The binder covered a mostly helical surface of a BetI-type transcriptional repressor C-terminal domain-containing protein from an unclassified Kocuria, where nonpolar side chains lay among charged ones, many of them glutamates. The binder was a 63-residue minibinder that met this surface with an N-terminal loop and two helices. Every structure and binding outcome described here came from computation, and nothing was measured.

Target sequence: MQRATDRIVALPSAGDAQQYALDVLMQLLPLDPHRRAELEVNIALVAEAPALPELVTIRNHAYQQLGEGCTRLVELLTGRPRDEHILHQARRLHALIDGLALHLLMQFPSEDSVWAIEILREELARIASETSA

Starting binder sequence: FFFFFSFDVDEIIELLKIAVKKGKKSLVKKVVKLFKKFKKDNPGEVTEEDEEYVKEVEEWLKQ

Predicted structure:
């Protein structure tokens, strides 16, 4: 069965948009062995990259893609086009995702991830509520 | 597109070649681990050439 490509979904209510954003961003957390291995490589790239231009290029591409993804999610959550405020919110969300991922990586494998998902859900709700004023 | 924050197979192999060339064994080990997880989840995206190269890298790591 082919995987459906789903760039633009029928735009949901604010609650549906929050769940969509949560589902997308949870894919970036080290919640399975593949995602954990991927995060470990990204961290090693940060540590090794300063002297190796080819590695910097690879890491920066991934960083830029995540930053753009966060911007699009904030636009979706707020219903607003990107401006300085929207970009600031996107940077905050990007930093939060990176921090949550690092903290989850530091946990023993038996420890649950519910706390990180709750923090992420709360931030998405805050973004959706603050910019509608 | 939101879902391309991860490495595809070409990026994994490119990174592996750079890390081997630079002698970064710790990074090489992590990238080989990622390749194996990627192949498990996406077997149709990995070529025989990719697999042969990673096998050579694994032999190099044993030295």

The first design made the edits Ser6Met + Phe7Met in the binder's N-terminal loop. Ser6 had only grazed the target's Glu38, while Phe7 had rested against Glu38, Val41 and Asn42 and made a backbone hydrogen bond to Glu38. The pair was expected to hurt binding. The binder shifted, Met6 brushed the target's Arg35 and Glu38, and Met7 kept the hydrogen bond but not the packing. Losing the ring was a plausible cause, though the two edits were not separated.

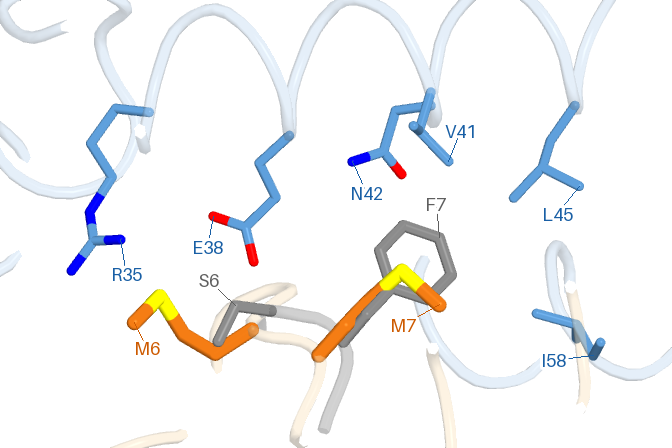
Ser6Met + Phe7Met, with old side chains in gray, new ones in orange, and target residues, including Arg35, Glu38, Val41 and Asn42, in blue. Only one of the repeated predictions is pictured each time, with dashes for its possible hydrogen bonds; the description keeps to bonds found in a majority of the models.

Val31Ala shortened a side chain in the binder's second helix that had leaned on the target's Val41. This was expected to hurt. Alanine hardly reached Val41, so the edit probably left a small gap in the nonpolar contact.

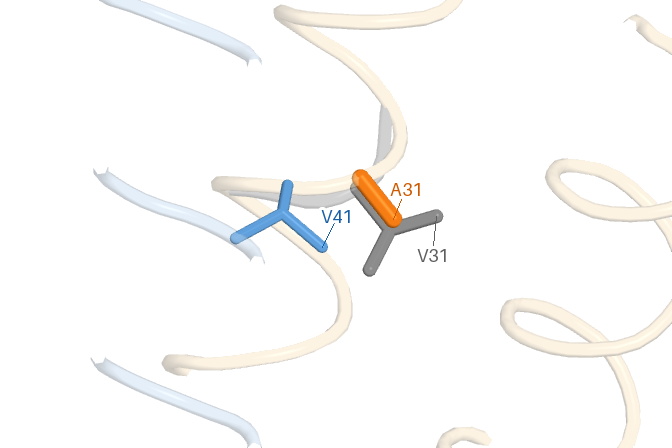
Val31Ala beside the target's Val41.

In the binder's first helix, Ile18Asn replaced a residue that had lain against the target's Glu54 and Leu55. The expected effect was to hurt binding. Asn18 formed a hydrogen bond to Glu54 but gave up the packing, and the binder's Lys22 came away from the target's Leu52. An exposed hydrogen bond, competing with water, was probably poor payment for nonpolar contact.

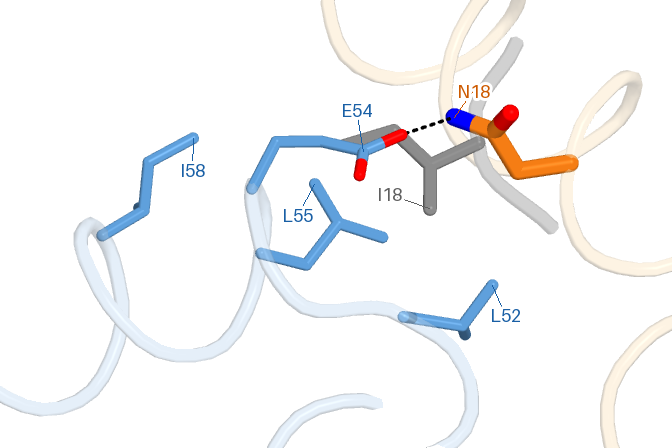
Ile18Asn with the target's Leu52, Glu54, Leu55 and Ile58.

Lys30Thr + Lys33Trp changed two lysines of the second helix. Lys30 had touched the target's Ala44, and Lys33 had formed a salt bridge with its Glu40. Together the edits were expected to hurt badly, and the binder could not be placed reliably. Removing positive charge beside an acidic surface may have mattered, but neither edit could be blamed individually.

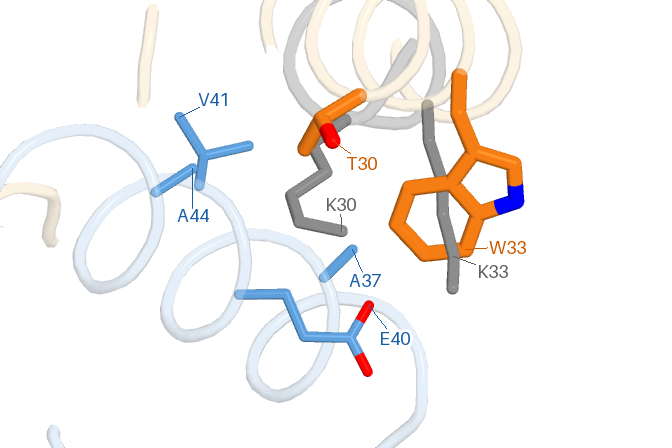
Lys30Thr + Lys33Trp near the target's Ala37, Glu40, Val41 and Ala44.

Leu34Glu, also in the second helix, altered a leucine nestled among the target's Ala37, Glu38 and Val41. It was expected to hurt severely. No dependable binding arrangement emerged. The likely trouble was a carboxylate placed against nonpolar side chains and beside the like charge of Glu38.

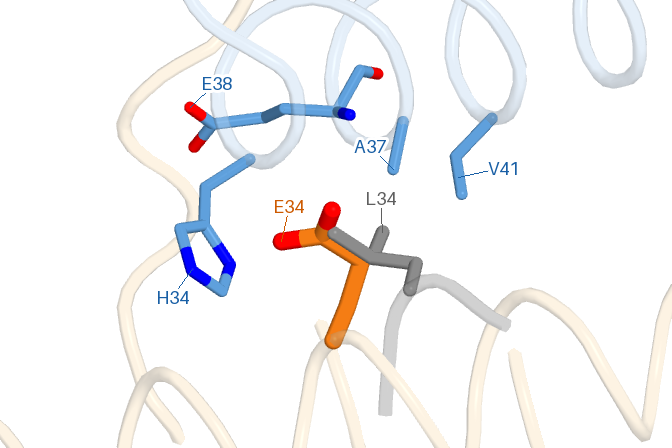
Leu34Glu facing the target's His34, Ala37, Glu38 and Val41.

Phe7Leu exchanged the loop ring that had covered the target's Glu38, Val41 and Asn42 for a branched side chain. The swap was expected to hurt greatly, and the binder's placement became uncertain. Since methionine had also lost the packing here, the site seemed to need the broad, flat shape of phenylalanine as well as its hydrophobicity.

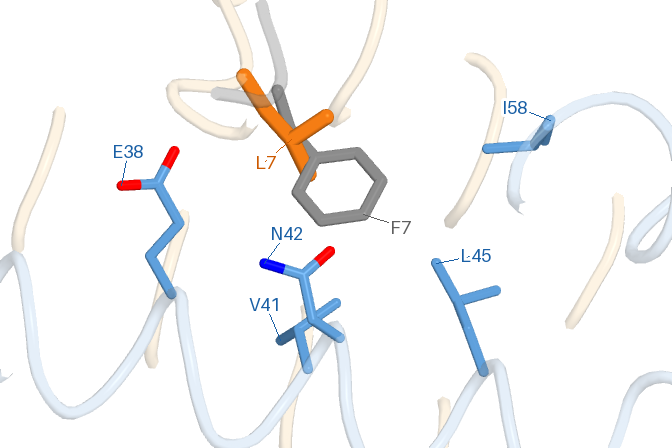
Phe7Leu among the target's Glu38, Val41, Asn42, Leu45 and Ile58.

Leu15Trp + Leu34Tyr put an aromatic residue in each helix. Leu15 had met the target's Leu45, and Leu34 its Ala37, Glu38 and Val41. This design was expected to hurt binding considerably. Without a trustworthy model of the complex, crowding by the larger rings could only be suspected.

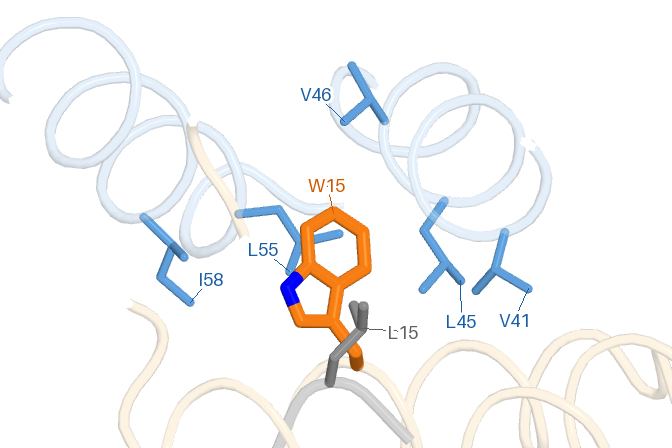
Leu15Trp near the target's Val41, Leu45, Val46, Leu55 and Ile58.

Glu11Tyr + Leu34Val paired an edit at a first-helix position that had no lasting target contact with a shortening of the leucine beside the target's Ala37, Glu38 and Val41. The combination was expected to hurt. The binder's position was again unresolved. Valine has less reach than leucine and suits helices less well, but the tyrosine could also have contributed.

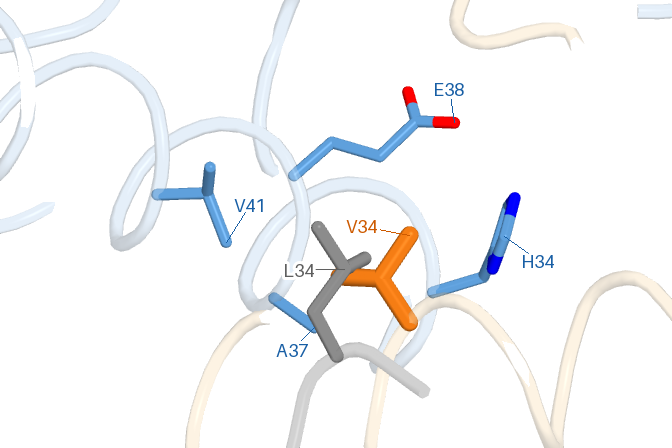
Leu34Val opposite the target's His34, Ala37, Glu38 and Val41.

Leu34His + Lys37Tyr changed the same leucine along with the lysine one turn later, which had rested on the target's Pro33 and His34. Expected binding stayed about level. In a shifted arrangement, the new histidine contacted the target's Glu38 and Val41, and Tyr37 covered its Pro33, His34 and Ala37. The binder's Phe7 lost its hold on Glu38, and its Leu15 left Leu45, so gains and losses may have cancelled.

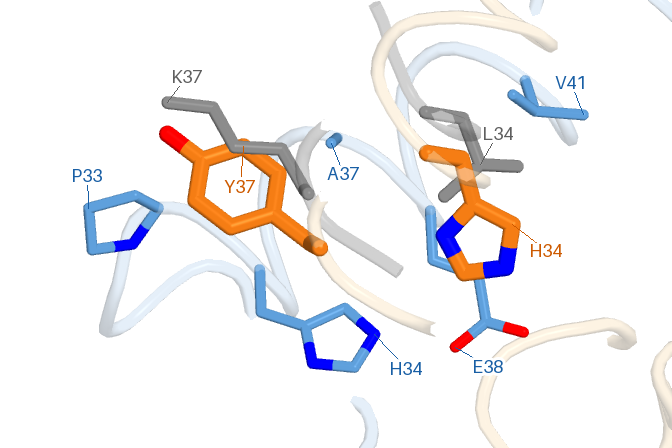
Leu34His + Lys37Tyr with the target's Pro33, His34, Ala37, Glu38 and Val41.

Phe5Leu + Phe38Asn removed a loop ring that had touched the target's Leu28 and Leu66 and a second-helix ring that had touched its His34. This was expected neither to help nor to hurt. Leu5 settled against the target's Ile58 and Ala62, with a backbone hydrogen bond to Asn42, while Asn38 stayed against His34. The loop's new contacts may have made up for the old ones and for the reduced packing of the binder's Phe7.

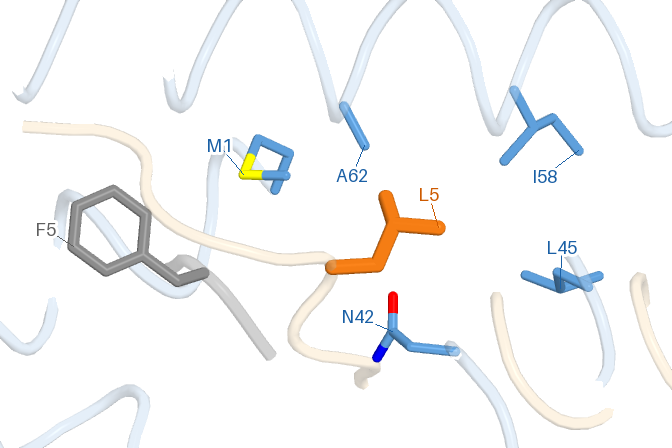
Phe5Leu, with the old binder laid onto the new pose, near the target's Asn42, Leu45, Ile58 and Ala62.

Phe1Met + Leu34Tyr edited the binder's first residue, which had skimmed the target's Arg7 and Arg72, and the leucine facing Ala37, Glu38 and Val41. The edits were expected to hurt. Met1 found no lasting partner. Tyr34 kept the leucine's contacts, reached the target's His34 and hydrogen-bonded to Glu38, but the binder moved, parting its Phe5 from Leu28 and its Leu15 from Leu45. Fitting the larger ring may have cost packing elsewhere.

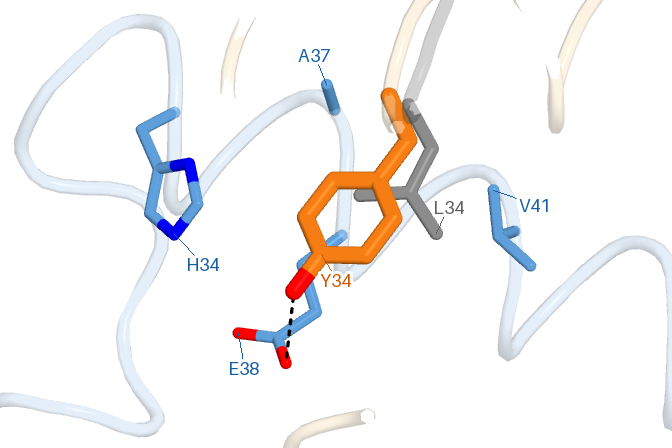
Leu34Tyr beside the target's His34, Ala37, Glu38 and Val41.

Ile18Val + Leu34Glu trimmed the isoleucine that had lain on the target's Glu54 and Leu55 and put a charge where leucine had met Ala37, Glu38 and Val41. The pair was expected to hurt heavily, and no credible complex resulted. Leu34Glu had done as much alone, so little could be learned about the valine.

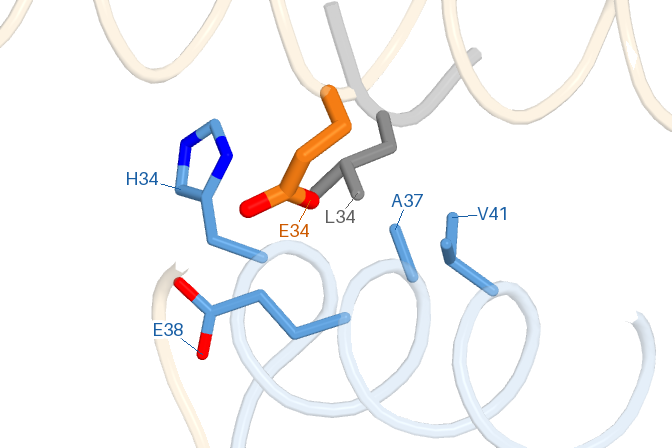
Leu34Glu near the target's His34, Ala37, Glu38 and Val41.

Lys37Tyr was then made by itself, replacing the second-helix lysine that had rested on the target's Pro33 and His34. It was expected to help greatly, and this became the best design so far. Tyr37 kept the same partners, and the only new feature elsewhere was an unpromising approach of the binder's Asp41 to the target's like-charged Asp32. The contacts alone thus did not explain the gain, though a flat ring may have fitted proline and histidine better than a flexible lysine did. The result also suggested that Leu34His had earlier masked this benefit.

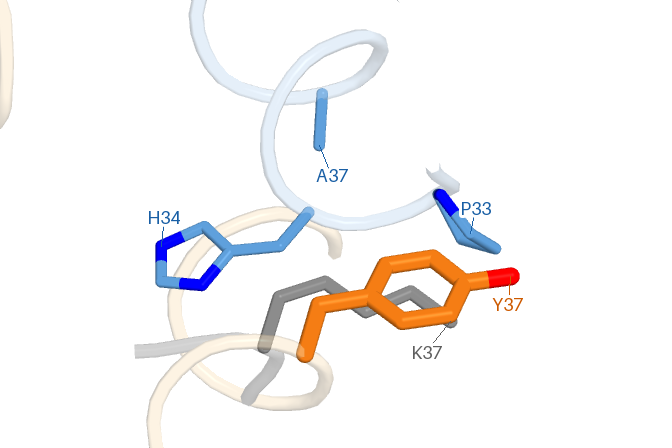
Lys37Tyr against the target's Pro33, His34 and Ala37.

With Tyr37 carried forward, Phe5Asn made a loop position polar where the ring had touched the target's Leu28. Little change in binding was expected relative to the best design so far. Asn5 came only lightly against the target's Glu38, Asn42 and Ala62. As with the earlier leucine, the ring at this position appeared dispensable.

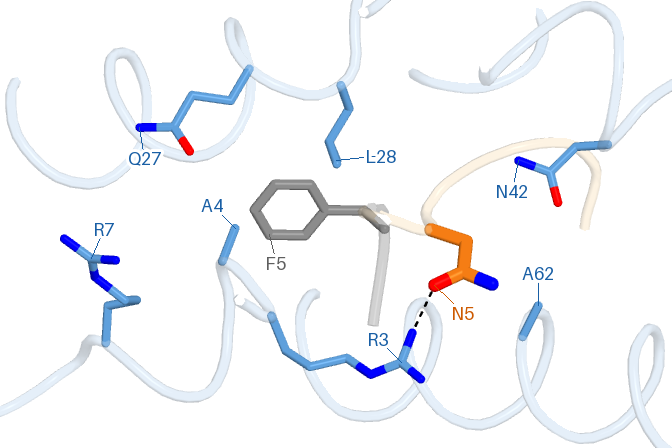
Phe5Asn with target residues including Gln27, Leu28, Asn42 and Ala62.

Phe3Asn + Lys22His edited the loop and the end of the first helix. In the best design so far, Phe3 had only brushed the target's Ala4 and Gln65, while Lys22 had lain on Leu52 and formed a salt bridge with Glu54. These edits were expected to help, and both were kept alongside Tyr37. Asn3 had no steady partner, and His22 stayed on Leu52 while hydrogen-bonding to Glu54. As the binder shifted, its Lys21 took up a salt bridge with Glu54 and its Leu27 reached Leu55. This fuller coverage may have supplied the gain, but neither edit could be credited alone.

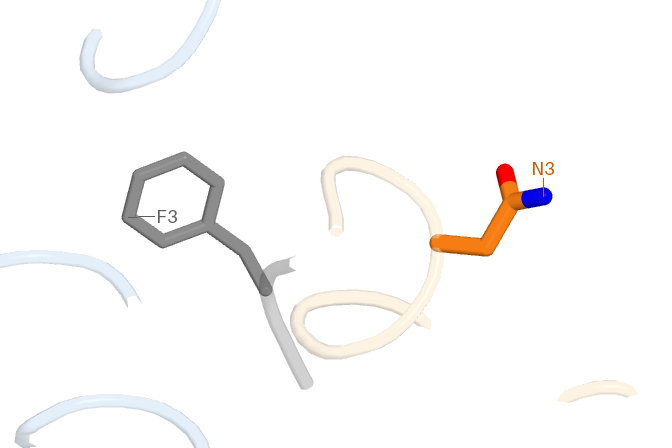
Phe3Asn, with the old binder laid onto the new pose and no target residue close enough to be drawn.

On that background, Phe2Arg + Val31Ala replaced a loop ring lying on the target's Val24 and Gln27 and the valine touching its Val41. The expected effect was about neutral, so the edits were not kept. Arg2 made no lasting contact, Ala31 scarcely reached Val41, and the binder's Ser6 and Leu15 lost their links to Arg35 and Leu45. However, its Phe1 picked up the target's Tyr20, and its Phe4 picked up Glu68 and Arg72. This loop rearrangement may have offset the cost seen earlier for Val31Ala alone.

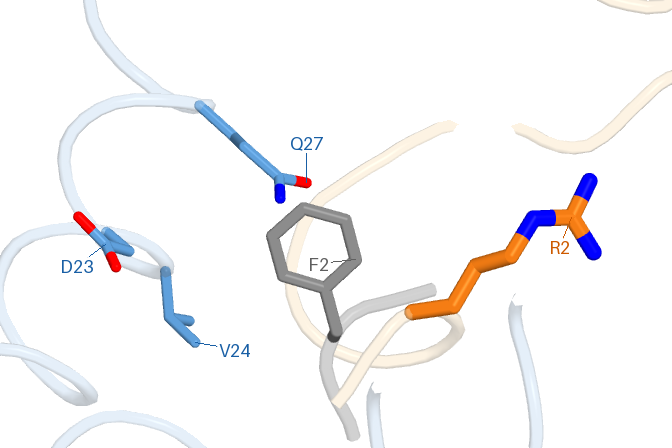
Phe2Arg near the target's Asp23, Val24 and Gln27.

Phe38Thr replaced the second-helix ring that had leaned on the target's His34. It was expected to make little difference, and the best design so far stood. Thr38 hydrogen-bonded to that histidine and the binder's Tyr37 extended to the target's Ala37, while its Ser6 lost a hydrogen bond to Arg35. A small polar residue apparently served as well as a ring here.

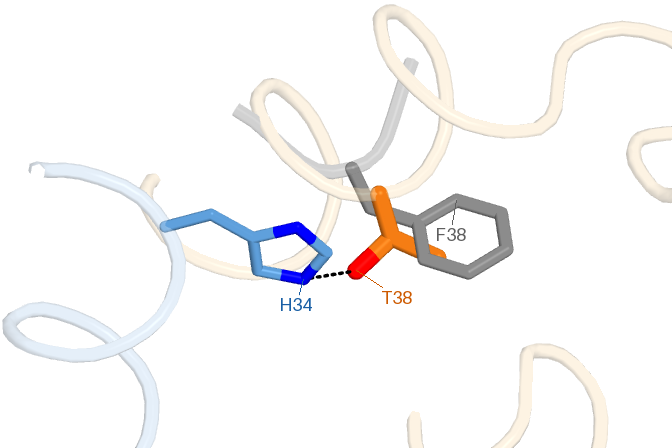
Phe38Thr beside the target's His34.

The best design overall carried Phe3Asn + Lys22His + Lys37Tyr. It was expected to bind far better than the starting design, and its interface was modelled with confidence.

Final binder sequence: FFNFFSFDVDEIIELLKIAVKHGKKSLVKKVVKLFKYFKKDNPGEVTEEDEEYVKEVEEWLKQ

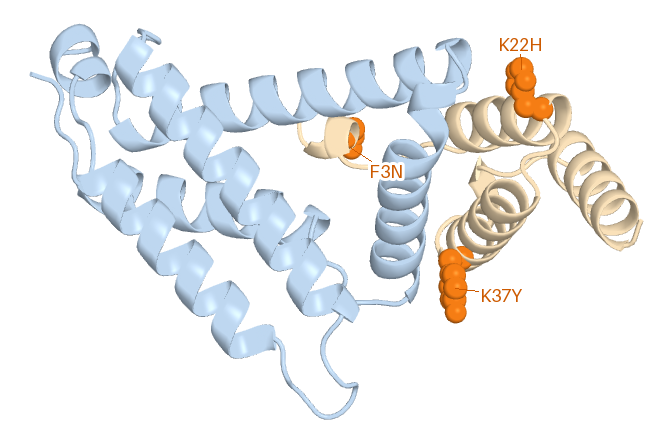
The whole final complex, with the target in pale blue, the binder in pale orange and the side chains that differ from the start as orange spheres.

The predictions favored a binder that covered the target's Ala37, Glu38, Val41 and Asn42 with well-fitted nonpolar side chains: phenylalanine at binder position 7, leucine at 34 and, less strictly, valine at 31. Tyrosine at binder position 37, over the target's Pro33 and His34, gave the clearest predicted gain. Around the target's Leu52, Glu54 and Leu55, they favored isoleucine at binder position 18 and histidine at 22, the latter tested only together with asparagine at 3. The binder's Leu15, facing Leu45, and its Lys30 and Lys33, facing Ala44 and Glu40, seemed worth keeping, though the evidence came from paired edits. Binder positions 5 and 38 tolerated small polar residues.

The predictions argued against a negative charge at binder position 34 and, less firmly, against a ring or a shorter side chain there. They also disfavored losing the ring at position 7 and trading the nonpolar packing at position 18 for a hydrogen bond.